The target is an iron-sulfur cluster assembly accessory protein from an Archaeoglobi archaeon: MVSISEEAIEEIKNVMEAEGLENSYLRIYISGVNCSGVQFGLALDDEVREGDVKTEIGGINVVYEEILEDYLKDIEISVIDTEFGKRFLIKTSSPDFCGSCGGC

The starting binder is an antibody Fv: VH: EVQLVESGGGLVQPGGSLRLSCAASGYTILFYPLNWVRQAPGKGLEWVGRILPVLGDIQYSGKFKGRFTISADTSKNTAYLQMNSLRAEDTAVYYCARQVGVGGGGLDVWGQGTLVTVSS VL: DIQMTQSPSSLSASVGDRVTITCRSSQSLYLPKGLNFLEWYQQKPGKAPKLLIYKASYRQSGVPSRFSGSGSGTDFTLTISSLQPEDFATYYCFQTMSIEGTFGQGTKVEIK

Co-folded model of the target and the binder:
Amino acid sequence: MVSISEEAIEEIKNVMEAEGLENSYLRIYISGVNCSGVQFGLALDDEVREGDVKTEIGGINVVYEEILEDYLKDIEISVIDTEFGKRFLIKTSSPDFCGSCGGC
Amino acid sequence: EVQLVESGGGLVQPGGSLRLSCAASGYTILFYPLNWVRQAPGKGLEWVGRILPVLGDIQYSGKFKGRFTISADTSKNTAYLQMNSLRAEDTAVYYCARQVGVGGGGLDVWGQGTLVTVSS
Amino acid sequence: DIQMTQSPSSLSASVGDRVTITCRSSQSLYLPKGLNFLEWYQQKPGKAPKLLIYKASYRQSGVPSRFSGSGSGTDFTLTISSLQPEDFATYYCFQTMSIEGTFGQGTKVEIK
């Protein structure tokens, strides 16, 4: 369903360890919708709430609301190297997401 | 213990520039969207923009036509609002606010605001 | 962008009254399976806003149970079931469906 690249797993663990947050949950959520489709966000959360799906990917605890499951289908979290350091990316391999702009 | 403190407000002439800071404590700004919201005297709230440092995602209200730039320095746990070509209508209290809650909820922690006055 | 219209712009009420405030968006804020990108905020003079309700109907931690949110799509309501002295304030709705967030113009609740 959700995948995280090996490089992204390592970087997330490094950030969590540096911040003392190894037992936190990586929360995936929808931050809004635009013409390109659904926009995703990442957050740290210390709770699992009613209606959440909890999973573990590469030793990282991941949570998201069950109602988001269809929107999170086949997403991949990765990291890229830039001239200015590492940056996280969220990609979808599902090209049939529709945004608010009316085009599918 | 989670706290946001804005600074850098003051009096500036039209056409001038000002940089606001939002210093965060009690959490890391890396994984939380941080929003700038302003309020002109006697007026309502107006969203300015948002940064999510972990994804490098920065969004702006189109009303400012590129005059404002949002940035963050995660090593200082601080976000910035750079304001250029200031106009009298930019006079407002500027707030920063953390976006959190369960699954990208609302703006749950706000600073107390910093006043920007644009006057000749 | 999405326009947000609150009604009424102001109201006068007494302690103990049931108060309703509505917010209407120019486009749907609904994403299937029950997600609405709508929040309610309370602001007292000289203070920063305070989050009351997110996702249209979820009450933020620490917010009294007399506050409730309802609605879906384009029409939303904030209800205060029994107004208390500390509830005289200005209330704003806020949409986050679009990338550019938008506040309503506010509803001032005053003592009668």

The site is a stretch of the target's strands, bordered by helices. The heavy chain sits against Val15, Leu44, Phe88 and Ile90, with its CDR-H3 reaching Arg27 and Arg49. The light chain covers Ile30, Val33, Ile67 and Tyr71 and forms salt bridges to Glu65 and Asp70.

None of these binders has been made or tested, so every structure and binding effect is computed. Numbering runs sequentially along each chain. Binder residues are marked heavy or light, and unmarked residues belong to the target. The parent is the best design so far, on which each variant is built.

## Heavy L52Y, light L31D

This variant is modeled with heavy L52Y and light L31D, which together appear to impair binding. Heavy Tyr52 packs on Tyr29 and Ser31, where the leucine made little contact, but light Asp31 gives up the packing on Ile30 and Tyr71. The pose shifts, and the salt bridge to Asp70 goes too. A carboxylate is probably a poor partner for that nonpolar patch, though either mutation could be responsible.

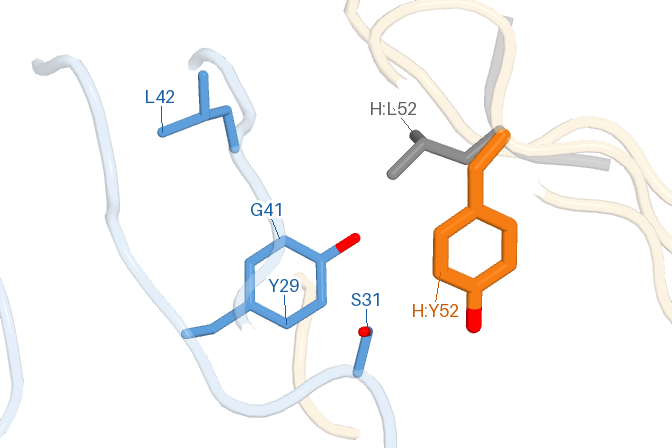
Heavy L52Y beside Tyr29, Ser31, Gly41 and Leu42, with the old side chain gray, the new one orange and target residues blue. The close-ups each come from a single predicted structure, whose polar contacts are dashed; the discussion ignores those that don't recur across predictions.

## Heavy V54A, light M97Y

Heavy V54A with light M97Y, against the parent: the predicted advantage goes to the variant. Heavy Ala54 trades packing on Phe88 for a backbone hydrogen bond to it, and heavy Phe31 picks up Leu42 and Phe88. Light Tyr97 keeps the methionine's backbone bond and packing at Val33. The gain may lie in the closer fit around Phe88 or in the aromatic ring; both mutations are carried forward.

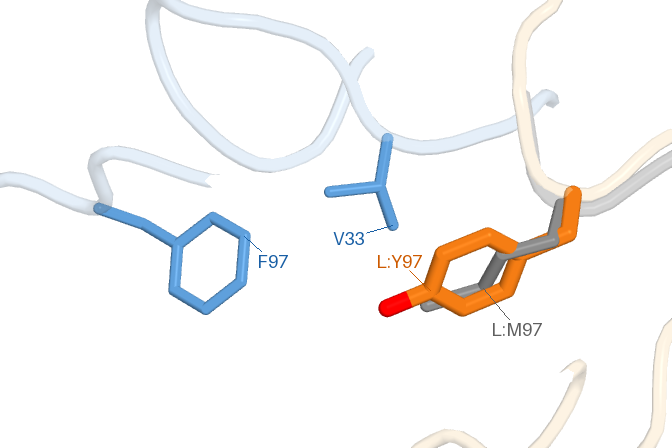
Light M97Y with the target's Val33 and Phe97.

## Heavy L30K, heavy A54D, light L31W

For heavy L30K, heavy A54D and light L31W together, we'd expect weaker binding than the parent's. Heavy Lys30 leaves Val15 for a salt bridge with Glu19, but heavy Asp54 brings a like charge near that same glutamate and loses the bond to Phe88. Light Trp31 adds Val33 to the leucine's contacts. The pose shifts and heavy Phe31 slips off Val15 and Leu42, so the new charges may be disrupting a largely hydrophobic fit.

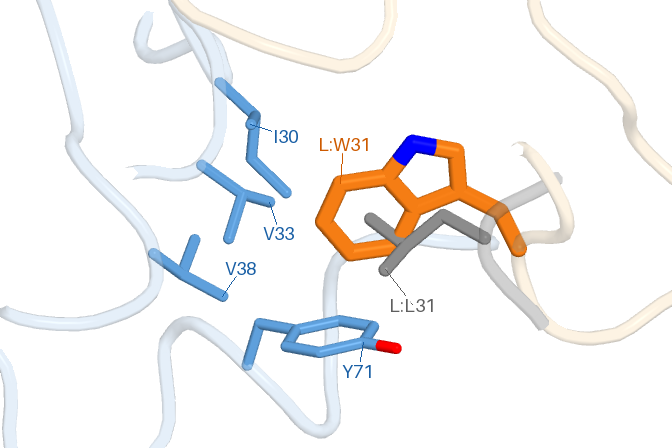
Light L31W among Ile30, Val33, Val38 and Tyr71.

## Heavy T28L, heavy V102G

Heavy T28L with heavy V102G comes out about level with the parent in predicted binding. Heavy Leu28 keeps the contact with Glu19 and adds Leu21, while heavy Gly102 loses the valine's packing on Arg27. A gain and a loss may cancel, or neither may matter much. The parent stays.

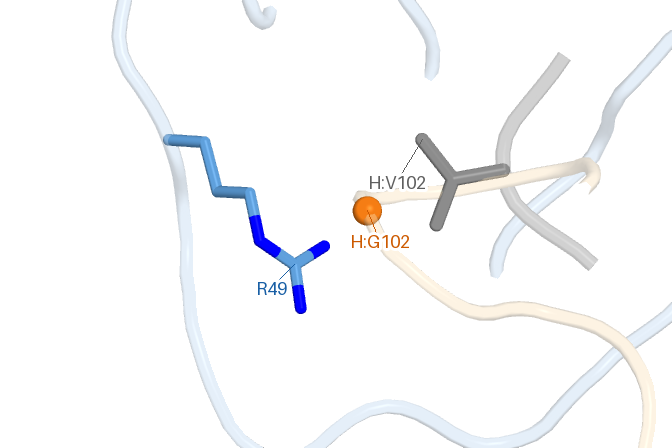
Heavy V102G near Arg49, with the old binder laid onto the new pose.

## Heavy L30F, light L31E

With heavy L30F and light L31E in place, modeled binding is weaker than the parent's. Heavy Phe30 keeps Val15 and also reaches Phe88. Light Glu31 hydrogen-bonds to Tyr71 but abandons Ile30 and Val38. As with aspartate, an acid here sheds hydrophobic contact, and the new bond probably doesn't repay it.

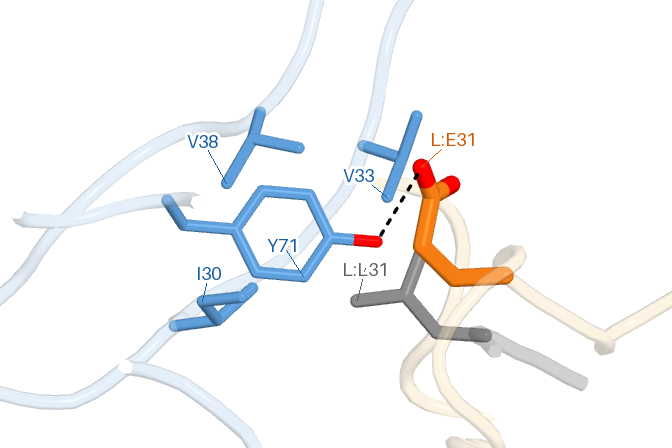
Light L31E with Ile30, Val33, Val38 and Tyr71.

## Heavy G104L, light P32Y

The affinity of the heavy G104L, light P32Y variant is estimated to be lower than the parent's. Heavy Leu104 packs on Ile30, and light Tyr32 packs on Asp70 and Tyr71 and hydrogen-bonds to the aspartate. Both old residues only grazed the target, so the contacts don't explain the drop. Glycine and proline may matter here for the loop shapes they allow.

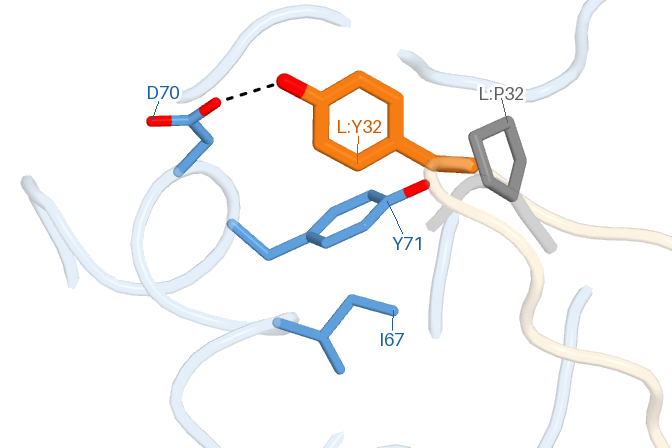
Light P32Y beside Ile67, Asp70 and Tyr71.

## Heavy G103S, light K33P

Here the model carries heavy G103S and light K33P, and the pair appears to enhance binding. Where the glycine made only glancing contact, heavy Ser103 hydrogen-bonds to the backbone of Ile30. Light Pro33 keeps the packing on Ile67 but gives up the salt bridge to Asp70, which therefore looks dispensable. A small hydroxyl suits an exposed strand backbone, and the proline may stiffen CDR-L1. Both pass into the new parent.

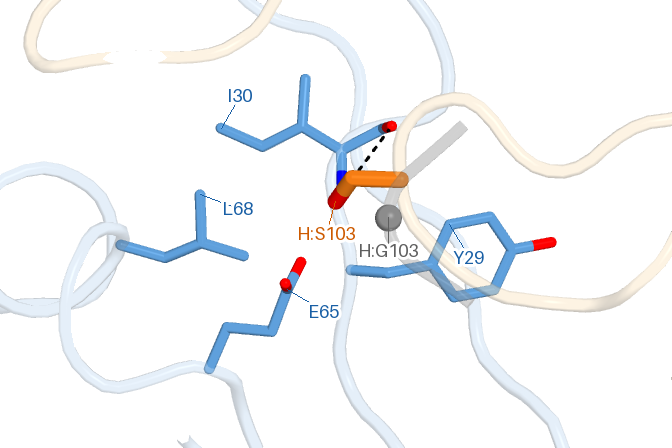
Heavy G103S with Tyr29, Ile30, Glu65 and Leu68.

## Heavy G104P, light Y97L

Heavy G104P with light Y97L, against the parent: the predicted advantage is the parent's. Heavy Pro104 loses even the glycine's faint touch on Ile30, while light Leu97 retains both interactions with Val33. Nearby, heavy Ser103 gains Tyr29 and Glu65, but heavy Leu55 loses Leu42 and light Leu31 loses Val38. The proline may constrain CDR-H3 awkwardly, though losing the tyrosine ring could also count.

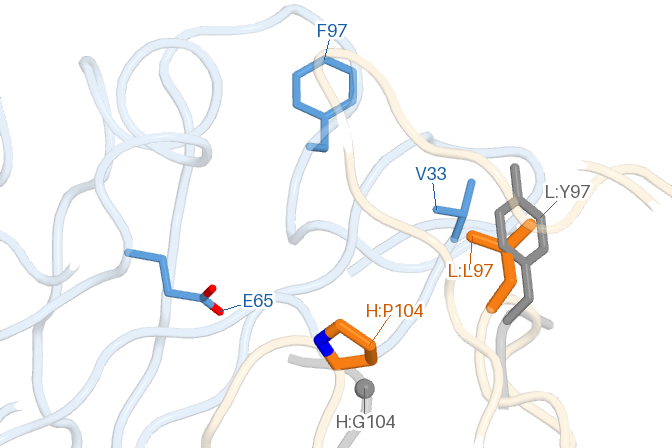
Light Y97L and heavy G104P with the target's Val33, Glu65 and Phe97.

## Heavy G101S, heavy G104T

For heavy G101S with heavy G104T, we'd expect binding to fall below the parent's. Heavy Ser101, like the glycine, only brushes Arg27 and Tyr29. Heavy Thr104 now packs on Arg27 and Arg49, while heavy Val102 loses Arg27 and heavy Ser103 loses its bond to Ile30. The added side chains seem to rearrange the loop at the expense of existing contacts.

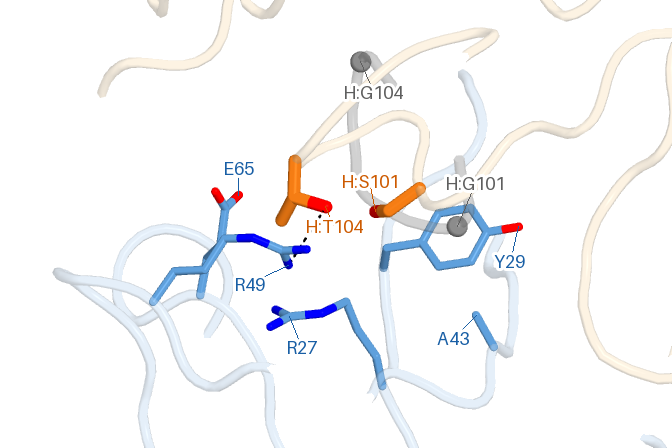
Heavy G101S and G104T with Arg27, Tyr29, Ala43, Arg49 and Glu65.

## Heavy F31Y, light P32Y

The prediction for heavy F31Y with light P32Y places it below the parent. Heavy Phe31 lay against Val15, Leu42, Ala43, Leu44 and Phe88; the tyrosine keeps only Leu44, perhaps because its hydroxyl fits poorly in so nonpolar a pocket. Light Tyr32 exchanges the proline's backbone bond to Tyr71 for a bond to Glu65 and packing on Ile67 and Leu68. Its neighbors, light Leu31 and light Pro33, both lose contacts.

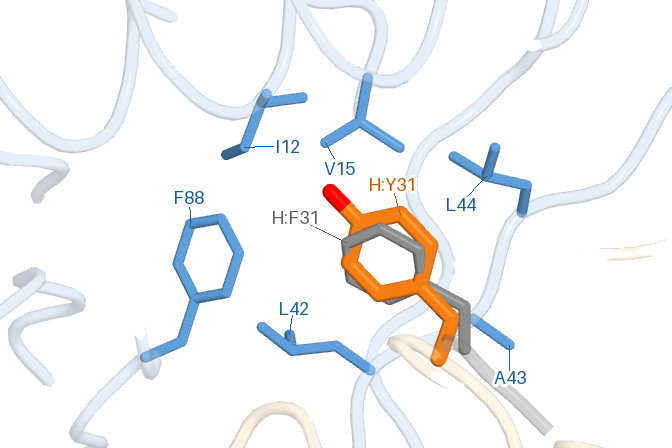
Heavy F31Y amid Ile12, Val15, Leu42, Ala43, Leu44 and Phe88.

## Heavy T28N, heavy A54G

Once heavy T28N and heavy A54G are in place, computed binding is weaker than the parent's. Heavy Asn28 comes off Glu19 and barely reaches Leu21. Heavy Gly54 makes no lasting contact, and the bond to Phe88 disappears. Glycine can form that backbone bond in principle, so a side chain may be needed to hold the loop in position.

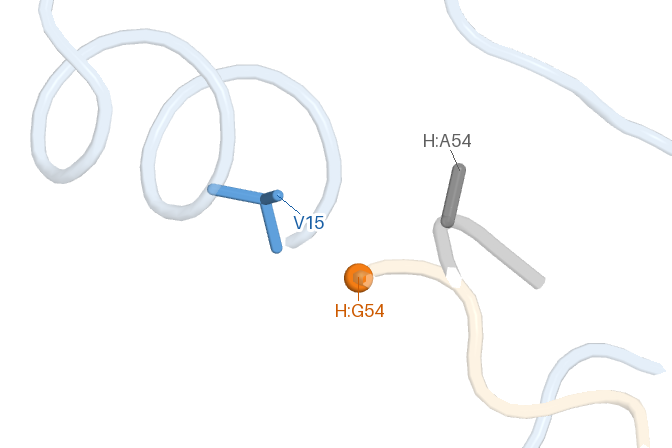
Heavy A54G near Val15, with the old binder laid onto the new pose.

## Heavy G56L, heavy G101L

With heavy G56L and heavy G101L, estimated affinity is lower than the parent's. Heavy Leu56 turns a marginal contact with Arg87 into real packing, and heavy Pro53 gains a backbone bond to that arginine. Heavy Leu101 leaves the glycine's spot by Arg27, Tyr29 and Ala43 and merely skims Arg49. The contacts offer no clear cause; replacing two loop glycines may introduce strain.

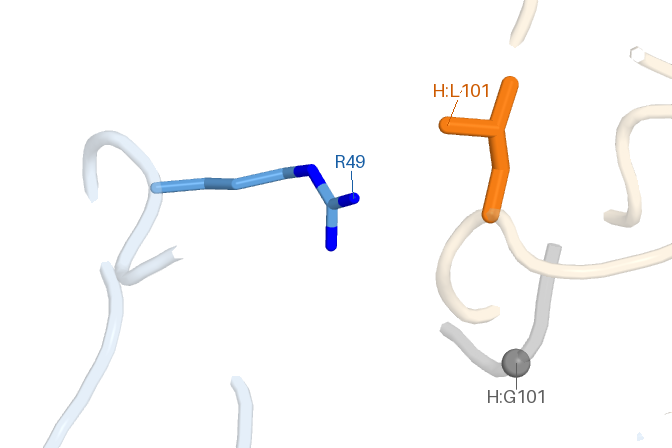
Heavy G101L near Arg49, with the old binder laid onto the new pose.

## Heavy G101D, heavy V102A, light S98D

Modeled together, heavy G101D, heavy V102A and light S98D appear to impair binding. Heavy Asp101 forms a salt bridge with Arg49, but heavy Ala102 exchanges the valine's packing on Arg27 and Arg49 for Tyr29, and heavy Ser103 again loses its bond to Ile30. Light Asp98 stays as marginal to Val33 as the serine was. The salt bridge seems not to cover the cost of reseating CDR-H3.

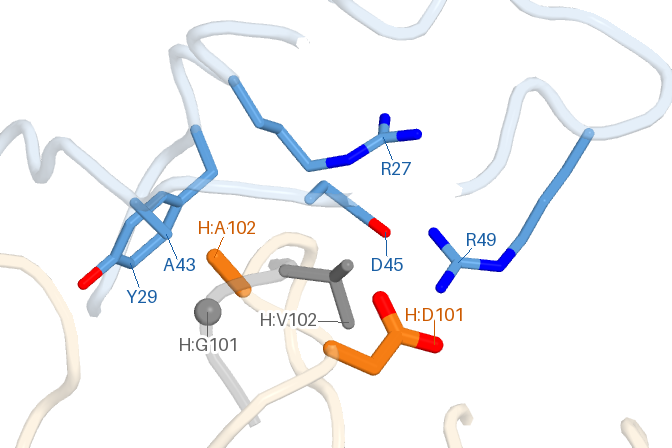
Heavy V102A and G101D with Arg27, Tyr29, Ala43, Asp45 and Arg49.

## Heavy T28L, heavy Y32A, heavy A54V

Heavy T28L, Y32A and A54V, against the parent: the predicted advantage lies with the variant. Heavy Leu28 packs on Glu19 as the threonine did, and heavy Ala32 drops the tyrosine's hydrogen bond to the Leu44 backbone. Heavy Val54, the starting residue restored, keeps the backbone bond to Phe88 and packs on Leu42 and Phe88, the contacts heavy Phe31 now relinquishes.

That backbone bond evidently doesn't require alanine. Valine's added packing is a plausible source of the gain, but no mutation is isolated, and all three are carried forward.

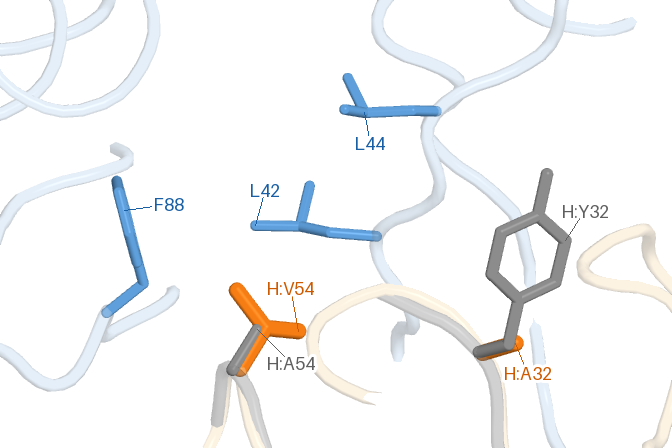
Heavy A54V and Y32A with Leu42, Leu44 and Phe88.

## Heavy G101V, light Y97Q

For heavy G101V with light Y97Q, we'd expect weaker binding than the parent's. Heavy Val101 packs on Ala43 and Asp45, more than the glycine managed, and heavy Ser103 gains bonds to Glu65. Light Gln97 preserves both interactions with Val33. Contacts alone don't account for this result, but it fits a preference for glycine at heavy 101, tyrosine at light 97, or both.

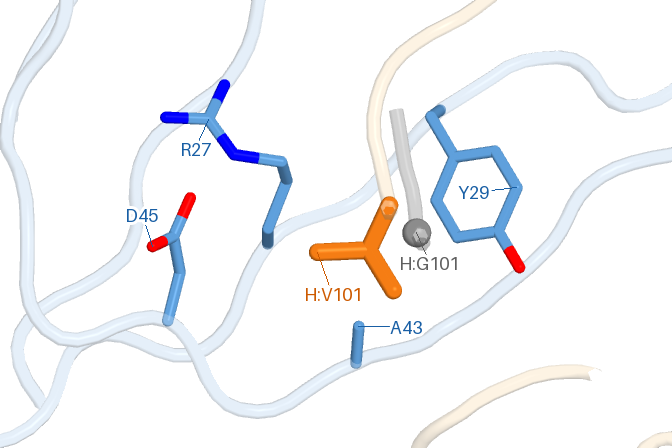
Heavy G101V with Arg27, Tyr29, Ala43 and Asp45.

## Heavy F31I, heavy S103V, light P32I

The calculation puts heavy F31I with heavy S103V and light P32I far below the parent. Heavy Ile31 keeps Leu44 but loses Ala43. Heavy Val103 packs on Tyr29, Ile30 and Leu68 and makes a backbone bond to Glu65, but has no hydroxyl for the Ile30 backbone. Light Ile32 packs on Ile67 and Tyr71 in place of the proline's backbone bond. Heavy Val54 also loses its hold on Phe88. The new packing seems a poor substitute for anchors lost across the site.

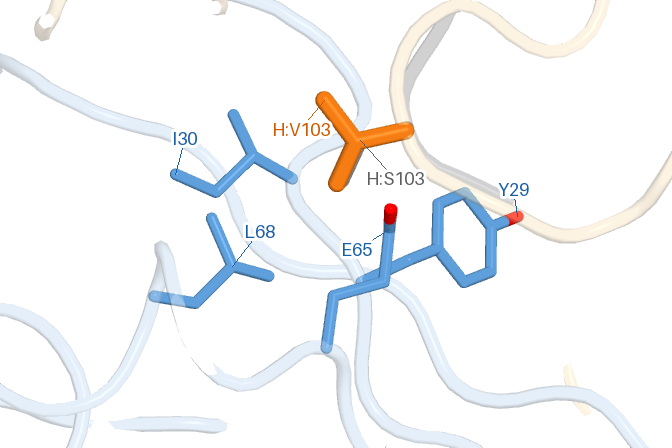
Heavy S103V with Tyr29, Ile30, Glu65 and Leu68.

## Heavy L30I, heavy L52T

With heavy L30I and heavy L52T in place, predicted binding is weaker than the parent's. Heavy Ile30 loses the leucine's packing on Val15, and heavy Thr52 loses its slight contact with Tyr29, Gly41 and Leu42. Light Leu31 also comes off Val38. Both new side chains branch close to the backbone and may lack leucine's reach.

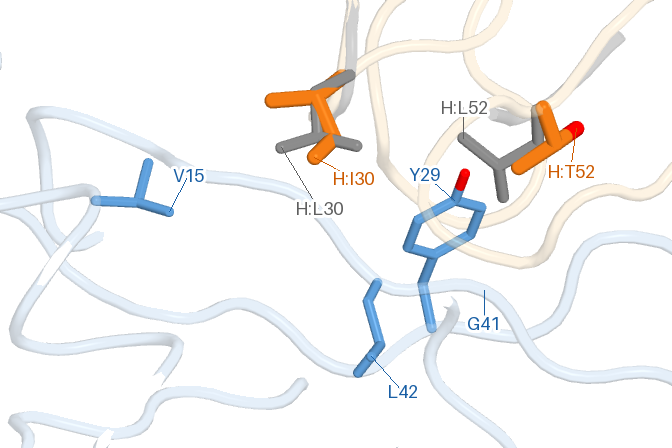
Heavy L52T and L30I with Val15, Tyr29, Gly41 and Leu42.

## What the target wants

The best design is the one produced by heavy T28L, Y32A and A54V: VH: EVQLVESGGGLVQPGGSLRLSCAASGYLILFAPLNWVRQAPGKGLEWVGRILPVLGDIQYSGKFKGRFTISADTSKNTAYLQMNSLRAEDTAVYYCARQVGVSGGGLDVWGQGTLVTVSS VL: DIQMTQSPSSLSASVGDRVTITCRSSQSLYLPPGLNFLEWYQQKPGKAPKLLIYKASYRQSGVPSRFSGSGSGTDFTLTISSLQPEDFATYYCFQTYSIEGTFGQGTKVEIK

It differs from the start by heavy T28L, Y32A and G103S and light K33P and M97Y. It is predicted to bind far better, and its interface is modeled with confidence.

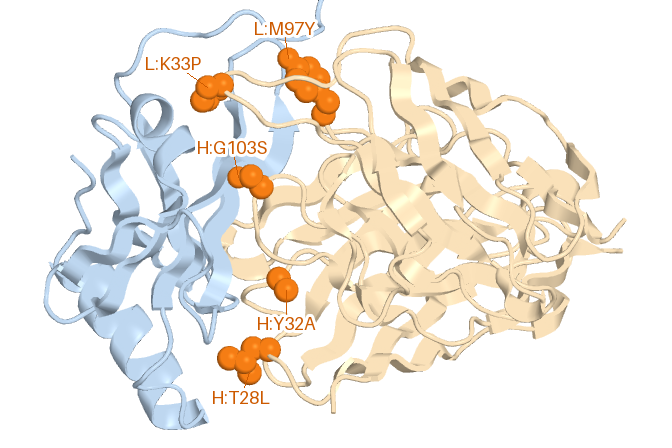
The final complex, with the target pale blue, the binder pale orange and side chains that differ from the start as orange spheres.

The predictions favor hydrophobic side chains on both flanks of the site, although mutations always came in groups and each single preference is an inference. On one flank, heavy Leu30 and Phe31 cover Val15, Ala43 and Leu44, while heavy Val54 and Leu55 cover Leu42, Phe88 and Ile90. On the other, light Leu31 and Phe37 meet Ile30, with light Pro33 on Ile67 and light Tyr97 on Val33.

The favored hydrogen bonds mostly involve backbone: heavy Val54 to Phe88, the heavy Ser103 hydroxyl to Ile30, light Pro32 to Tyr71 and light Tyr97 to Val33. Light Lys55 keeps its salt bridge to Glu65, though it was never varied. The Asp70 salt bridge and the heavy Tyr32 hydrogen bond can be spared.

The predictions argue against acids at light 31 or heavy 54, and against replacing heavy Leu30, Phe31 or Leu52, or light Leu31 or Pro32. They also favor leaving heavy 101 and 104 as glycine, since every variant with a side chain at either position fares worse, even when it adds contacts.